# Reshaping a minibinder for a Schistocerca leucine-rich protein

The surface this binder covers is mostly helical and rich in aromatic and aliphatic side chains, with arginines among them. It belongs to the leucine-rich melanocyte differentiation-associated protein-like protein of Schistocerca, of which the sequence here may be a single domain.

Target: MTSLTSHVYVDQRDNADITPYENERLSLVDENLSHMPYNVVDSYGILLKILDLTRNKFKNLDFLSEFPNLTSLILDRNELDSETILPHLPNLQLLWLNYNKVDELFPFIRNLQRSCPNLRFLSMMGNPAAPSYLNGGTVYEHIQYRLFVISWFPHLIHLDDRYVTIHEKKEANRLFCRPFLERLAMRGGVFDTISSVLLAIERYFHRGHNRSTVI

Starting binder: MSLEEQAAYLLRKAVELMDLLGLAKFAEANGDKKGTRKYRSQLMALYLKVKREFKEYKAAVAAAQ

Predicted complex (target, then binder):
């Protein structure tokens, strides 16, 4: 734990735990925090690239707007839920939020993509919204979860405990067509986007009708 | 609701429709009969709602011109 009275520029190489600026890293692990102390923001806000807040009580993350240069954020074992929203962090490439309380992927993943569009590494293990062996989820549910998340993050190279494969990227793109829909909305506007989506749904039910009864 | 708000709403629903479509296709591909029925039912309900709301939006745009 780095003391708040320790200056970022003080060389304390004999004790690496209190030399946060040398690595542009601050660790406030297991500090029972629910709010970010202002003097931390004042001392380190624009300096930090890496912030580790493991084992705290954070739920509201608005204070992160004071850390605009973050590239890595660790929020494992906090109180984040599906309503939690991160501010815009355009440089963020790594986000760990394992063992939180996120219980619905949508709109959480949409909001996360809007806030952190350039994520390359994401981990959400141990959340109810991320089915796996850790919470009794089936292999099928786990794969569905992975493909849904991958469809929202085109730059993602690692999700949870493993790399995103090229096969997973192709399957996610095929299933959800997220990037195509965004490009269509930018080019064709509301009329073309909605018309194309409705047509795709109609074609799906037509193919289903040919092979099974459609409700 | 303004035309801009209706447009934003419909675009959000388009994403939801494509998400449900993907979930339905994935459930079908994996033999999940319960999931297939669930997502297809949700997809049809939302499709009908959005189709009607899109028709209303088109009419509202035409009336504003």
């Amino acid at each position: 734990m780095t003391s708040l009275t320790s200056h970022v520029y003080v060389d304390q190489r004999d004790n690496a735990d209190i030399t946060p600026y040398e690595n542009e890293r601050l660790s406030l692990v297991d500090e029972n925090l629910s709010h970010m102390p202002y003097n931390v923001v004042d001392s380190y806000g624009i300096l930090l690239k890496i912030l580790d807040l493991t084992r705290n009580k954070f739920k509201n993350l608005d204070f992160l707007s004071e850390f605009p240069n973050l590239t890595s954020l660790i929020l494992d074992r906090n109180e984040l839920d599906s309503e939690t929203i991160l501010p815009h962090l355009p440089n963020l490439q790594l986000l760990w939020l394992n063992y939180n309380k996120v219980d619905e992927l949508f709109p959480f993943i949409r909001n996360l993509q809007r806030s952190c569009p350039n994520l390359r590494f994401l981990s959400m293990m141990g959340n109810p919204a991320a089915p796996s062996y850790l919470n009794g989820g089936t292999v099928y549910e786990h794969i569905q979860y992975r493909l849904f998340v991958i469809s929202w993050f085109p730059h993602l190279i690692h999700l949870d405990d493993r790399y995103v494969t090229i096969h997973e990227k192709k399957e996610a793109n095929r299933l959800f067509c997220r990037p195509f829909l965004e490009r269509l909305a930018m080019r064709g506007g509301v009329f073309d986007t909605i018309s194309s989506v409705l047509l795709a749904i109609e074609r799906y039910f037509h193919r289903g009708h040919n092979r099974s009864t459609v409700i | 609701m303004s035309l801009e708000e209706q447009a934003a709403y419909l675009l959000r629903k388009a994403v939801e429709l494509m998400d449900l479509l993907g979930l339905a296709k994935f459930a079908e591909a994996n033999g999940d009969k319960k999931g297939t029925r669930k997502y297809r039912s949700q997809l049809m309900a939302l499709y009908l709602k959005v189709k009607r709301e899109f028709k209303e939006y088109k009419a509202a745009v035409a009336a504003a011109q």

The binder has 65 residues and lays two helices against the target. Every structure here is computed, and every outcome is a prediction about binding, with no measurement behind it. Each trial edits the working design, the best so far, and is compared with it.

## Trial 1: L10I

Does side-chain branching matter at position 10, in the binder's first helix? With L10I, the modelled interface is essentially unchanged. Isoleucine lies against the target's I194 just as leucine does, offering a similar hydrophobic surface. L10 stays.

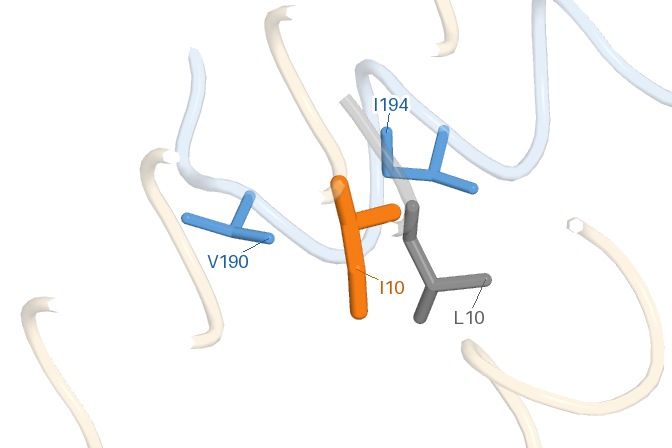
L10I near the target's V190 and I194, with the old side chain gray, the new one orange and target residues blue. In every panel, a dashed line is a polar contact in that particular model; only those that persist from model to model count as bonds in the text.

## Trial 2: D19H

What does D19H do farther along that helix? The modelled interface holds level. Aspartate touches the target's F148; histidine keeps that contact, reaches W152 and F176, and hydrogen-bonds to S151 and W152. Meanwhile the binder's F26 loses the target's L147. The added contacts bring no net gain, and D19 remains.

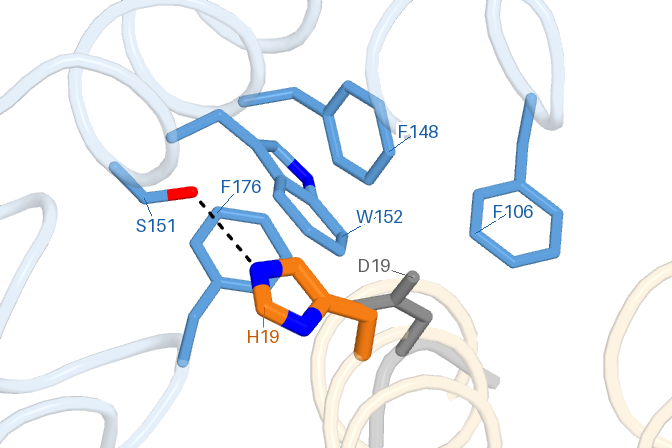
D19H with the target's F106, F148, S151, W152 and F176.

## Trial 3: F54Y

How does the second helix take an added hydroxyl? F54Y makes no real difference to the modelled interface. Tyrosine keeps phenylalanine's contacts with the target's F191 and I194, adds L198, and hydrogen-bonds to S195 and the F191 backbone. Those bonds may only repay the cost of taking the hydroxyl out of water. F54 is retained.

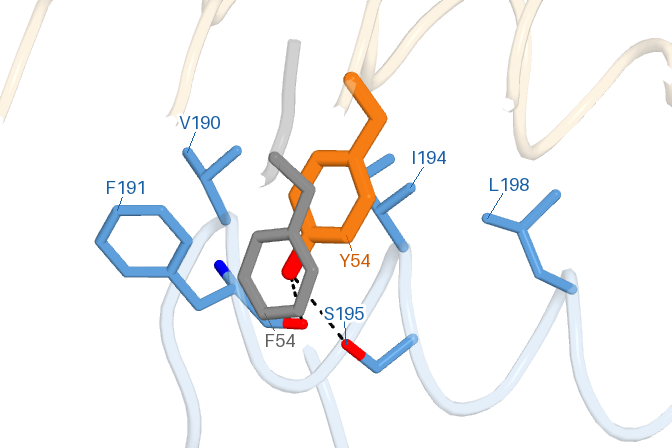
F54Y with the target's V190, F191, I194, S195 and L198.

## Trial 4: L10Y

What about a ring at position 10? After L10Y, the modelled interface stands about where it was. Leucine rests on the target's I194, whereas tyrosine only grazes it and V190. The binder's V50 picks up I194, perhaps compensating. Position 10 appears tolerant, and leucine stays.

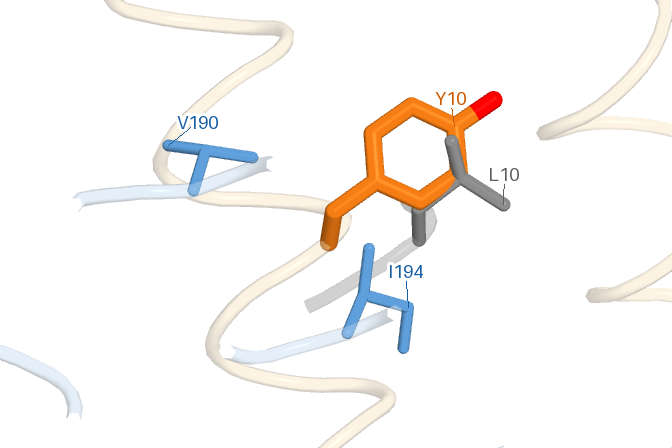
L10Y beside the target's V190 and I194.

## Trial 5: L23F

And a ring at position 23, later in the first helix? L23F improves the modelled interface. Leucine touches the target's Q144 and F176; phenylalanine keeps both, adds F148, and hydrogen-bonds through its backbone to Q144. Elsewhere, the binder's E16 gains a salt bridge with the target's R110. A broad aromatic face plausibly fills this phenylalanine-lined patch better. F23 joins the working design.

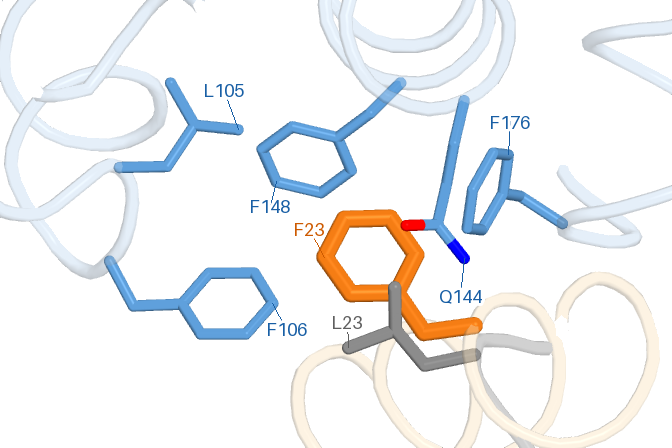
L23F among the target's L105, F106, Q144, F148 and F176.

## Trial 6: F23L and K58F

What follows from pairing F23L with K58F, late in the second helix? The modelled interface deteriorates. Leucine gives up the target's F148, while F58 touches F191 as lysine did. The binder's R12 also comes near the target's like-charged R114. Trial 5 makes the missing ring at 23 a likely cause, though K58F is not tested alone. Both edits are dropped.

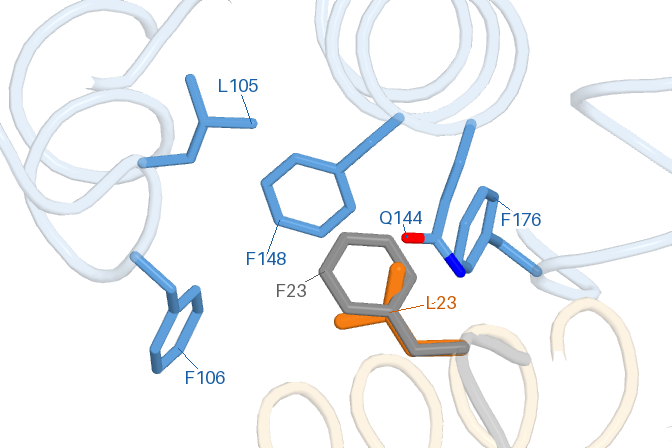
F23L with the target's L105, F106, Q144, F148 and F176.

## Trial 7: V15A and F23L

How do smaller side chains fare at both 15 and 23? V15A with F23L makes the modelled interface deteriorate. Valine leans on the target's W152, but alanine merely brushes L181. Leucine at 23 now touches F106 and F148, leaving Q144 and F176, and the binder's F26 and D32 lose some contact with the target's Y140. Either edit could contribute, and neither is kept.

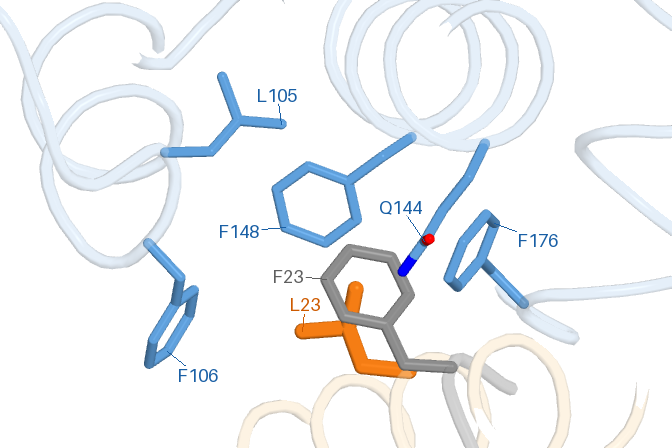
F23L amid the target's L105, F106, Q144, F148 and F176.

## Trial 8: L17I and D32M

What happens when L17I, in the first helix, accompanies D32M, in the connecting loop? The modelled interface deteriorates. Isoleucine preserves leucine's contacts with the target's V197 and I201. Aspartate, however, hydrogen-bonds to the target's Y140, and methionine finds no steady partner. That lost anchor is a reasonable suspect, although contacts shift elsewhere too. The pair is discarded.

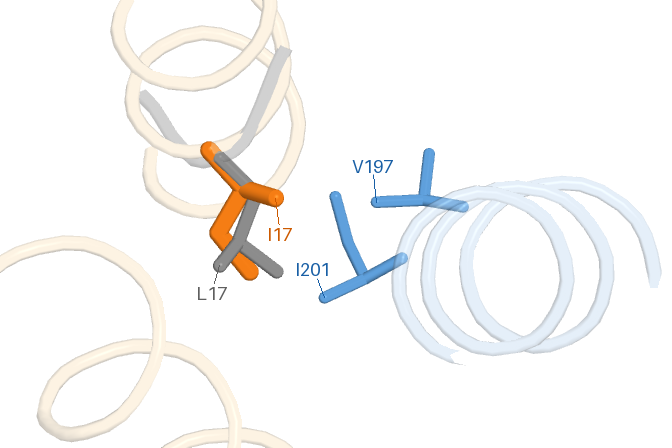
L17I near the target's V197 and I201, with the old binder laid onto the new pose.

## Trial 9: D19N

What if position 19 keeps its shape but loses its charge? With D19N, the modelled interface deteriorates. In the working design, aspartate now touches the target's F106 and F148 and forms a salt bridge with R178. Asparagine retains only F148. The charge pair probably matters in this setting, where nothing replaces it. D19 stays.

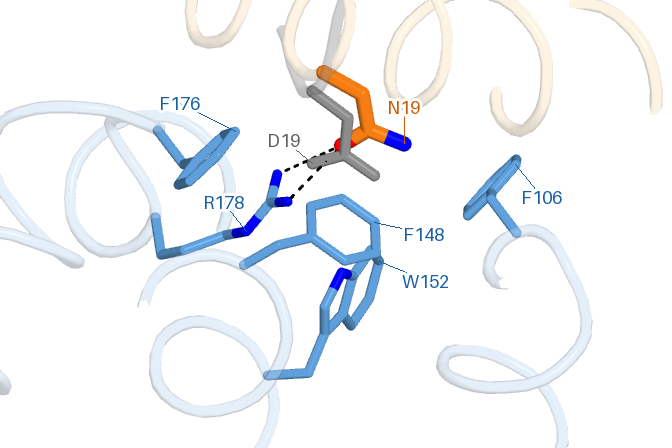
D19N with the target's F106, F148, W152, F176 and R178.

## Trial 10: V15D

How does an acid fare in place of the binder's valine 15? The modelled interface improves with V15D. Aspartate keeps valine's contact with the target's W152 and adds salt bridges to R110 and R114, although the binder's E16 gives up its own bridge to R110. With arginines within reach, this site seems to reward negative charge. D15 is carried forward.

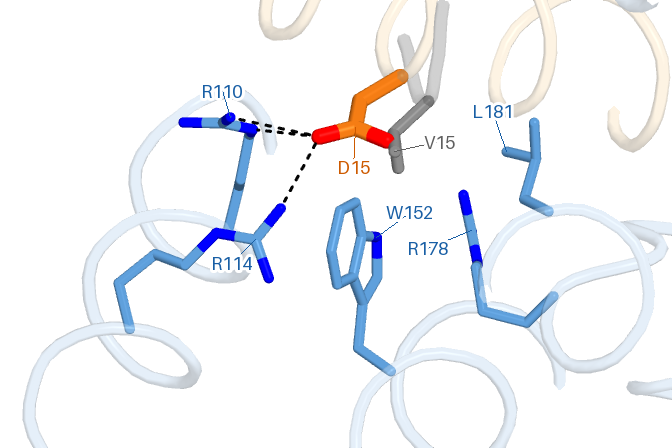
V15D among the target's R110, R114, W152, R178 and L181.

## Trial 11: L17M and K25V

What do L17M and K25V do together in the first helix? The modelled interface deteriorates sharply. Methionine keeps the target's V197 and I201 and adds L198. Lysine hydrogen-bonds to the backbone of the target's R174 and L175; valine cannot, and sits against F176 and Y204. The binder's D15 also loses its bridge to R110. These polar losses may explain the drop, but neither edit is isolated. Both are set aside.

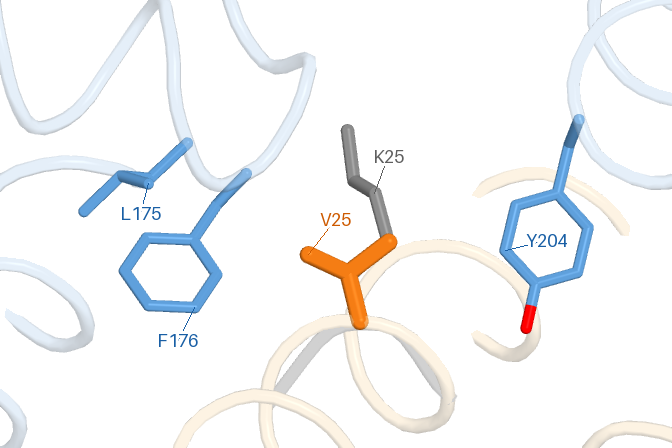
K25V near the target's L175, F176 and Y204, with the old binder laid onto the new pose.

## Trial 12: L21R

What does a positive charge do at position 21? L21R leaves the modelled interface much the same. Arginine touches the target's I201 and Y204 as leucine does, presumably through its hydrocarbon stem. The binder's K25 loses L175 and nears the like-charged R174, at no evident net cost. L21 remains.

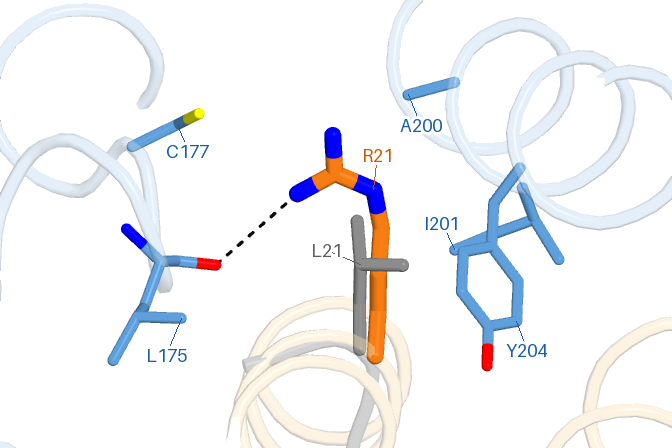
L21R with the target's L175, C177, A200, I201 and Y204.

## Trial 13: M18V and F26L

What comes of M18V with F26L, both in the first helix? Together they make the modelled interface deteriorate. Valine keeps methionine's contacts with the target's L181 and V197 and adds F176. Leucine holds Q144, L147 and L175 but misses Y140 and I143, which phenylalanine reaches. Reduced coverage there is a plausible cause, though M18V may share responsibility. Neither is adopted.

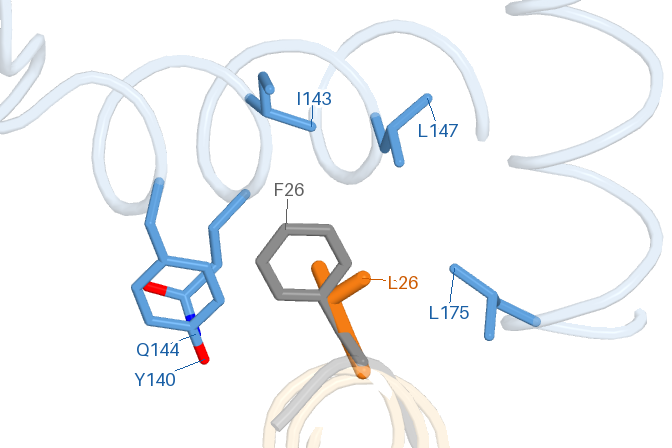
F26L among the target's Y140, I143, Q144, L147 and L175.

## Trial 14: R12E and D19S

What if R12E and D19S rearrange the charges around the binder's D15? The modelled interface improves. Glutamate touches the target's R110 as arginine did, now with an opposite charge. Serine keeps only F148, surrendering aspartate's contacts with F106 and W152 and its salt bridge to R178.

D15, however, takes over F106 and the R178 bridge. That may be why the acid at 19 is dispensable here but not in trial 9, when position 15 was valine. The edits cannot be credited separately, and both enter the working design.

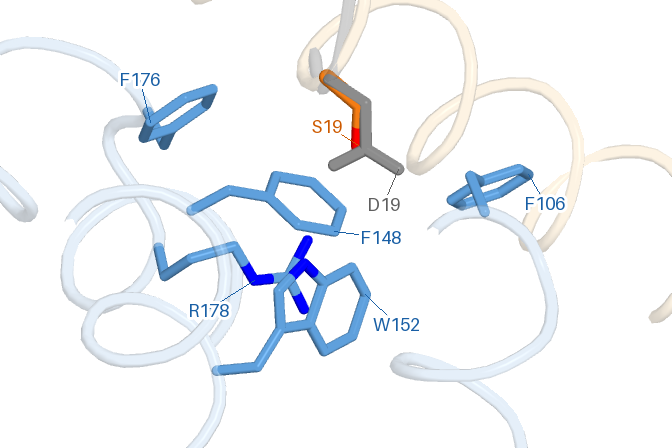
D19S with the target's F106, F148, W152, F176 and R178.

## Trial 15: F23L and K25E

How does F23L fare alongside a charge reversal, K25E? The modelled interface deteriorates markedly. Leucine still touches the target's Q144, F148 and F176, and glutamate touches Y204 as lysine did, so contacts at the edited sites do not explain the drop. Farther off, the binder's D15 loses close contact with the target's F106 and R110. Both edits are dropped.

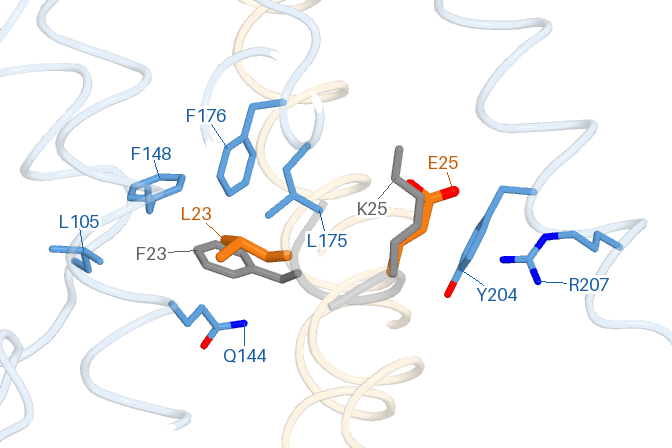
F23L and K25E with the target's L105, Q144, F148, L175, F176, Y204 and R207.

## Trial 16: S19D and F26M

What results from combining S19D with F26M? The modelled interface deteriorates steeply. Aspartate regains the target's W152 and the R178 bridge, but the binder's D15 loses its bridge to R110. Methionine keeps Q144 and L175 and adds F176, while losing the ring's contacts with Y140, I143 and L147. As in trial 13, the missing ring is a suspect without being isolated. Neither edit is kept.

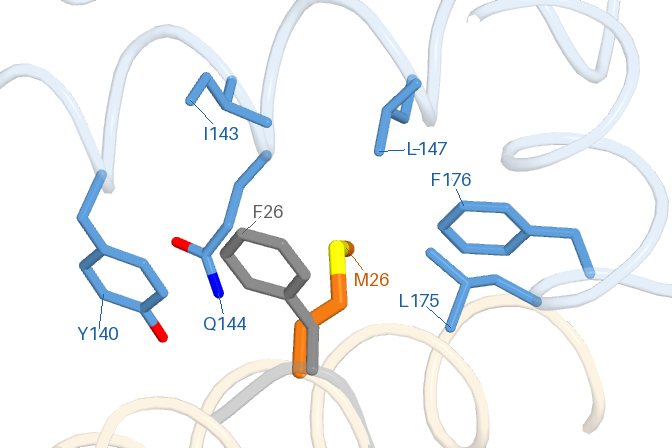
F26M among the target's Y140, I143, Q144, L147, L175 and F176.

## What this target wants

The best design comes from trial 14 and carries R12E, V15D, D19S and L23F. Its modelled interface is confidently predicted and far better than the starting one.

Final binder: MSLEEQAAYLLEKADELMSLLGFAKFAEANGDKKGTRKYRSQLMALYLKVKREFKEYKAAVAAAQ

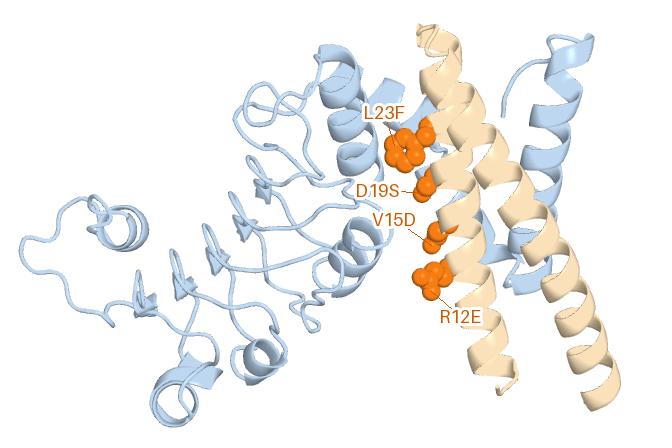
The final complex, with the target pale blue, the binder pale orange and side chains that differ from the start as orange spheres.

The predictions favor aromatic rings at binder positions 23 and 26. F23 meets the target's Q144, F148 and F176, and F26 spans Y140, I143, Q144, L147 and L175. The evidence is direct for 23, whereas 26 changes only in paired edits.

They also favor an acid at 15, facing the target's R110, R114 and R178. With D15 present, glutamate at 12 and serine at 19 are favored as a pair.

Beneath these lies a hydrophobic seam: the binder's L10, L11, A14, L17, M18, L21, L43, Y47, F54 and Y57 follow the target's helix from V190 to F205. Hydrogen bonds run from the binder's D32 to Y140, E28 and R40 to Y204, and Y47 to E202. Many of these positions are untested, and the edits tried at 10, 21 and 54 offer no predicted gain.

The predictions argue against replacing either ring with an aliphatic chain, or removing the acid at 19 with nothing else to meet R178. Replacing K25 or D32 also warrants caution, though that evidence comes from paired edits. Extra contacts alone, as with H19 and Y54, need not improve predicted binding.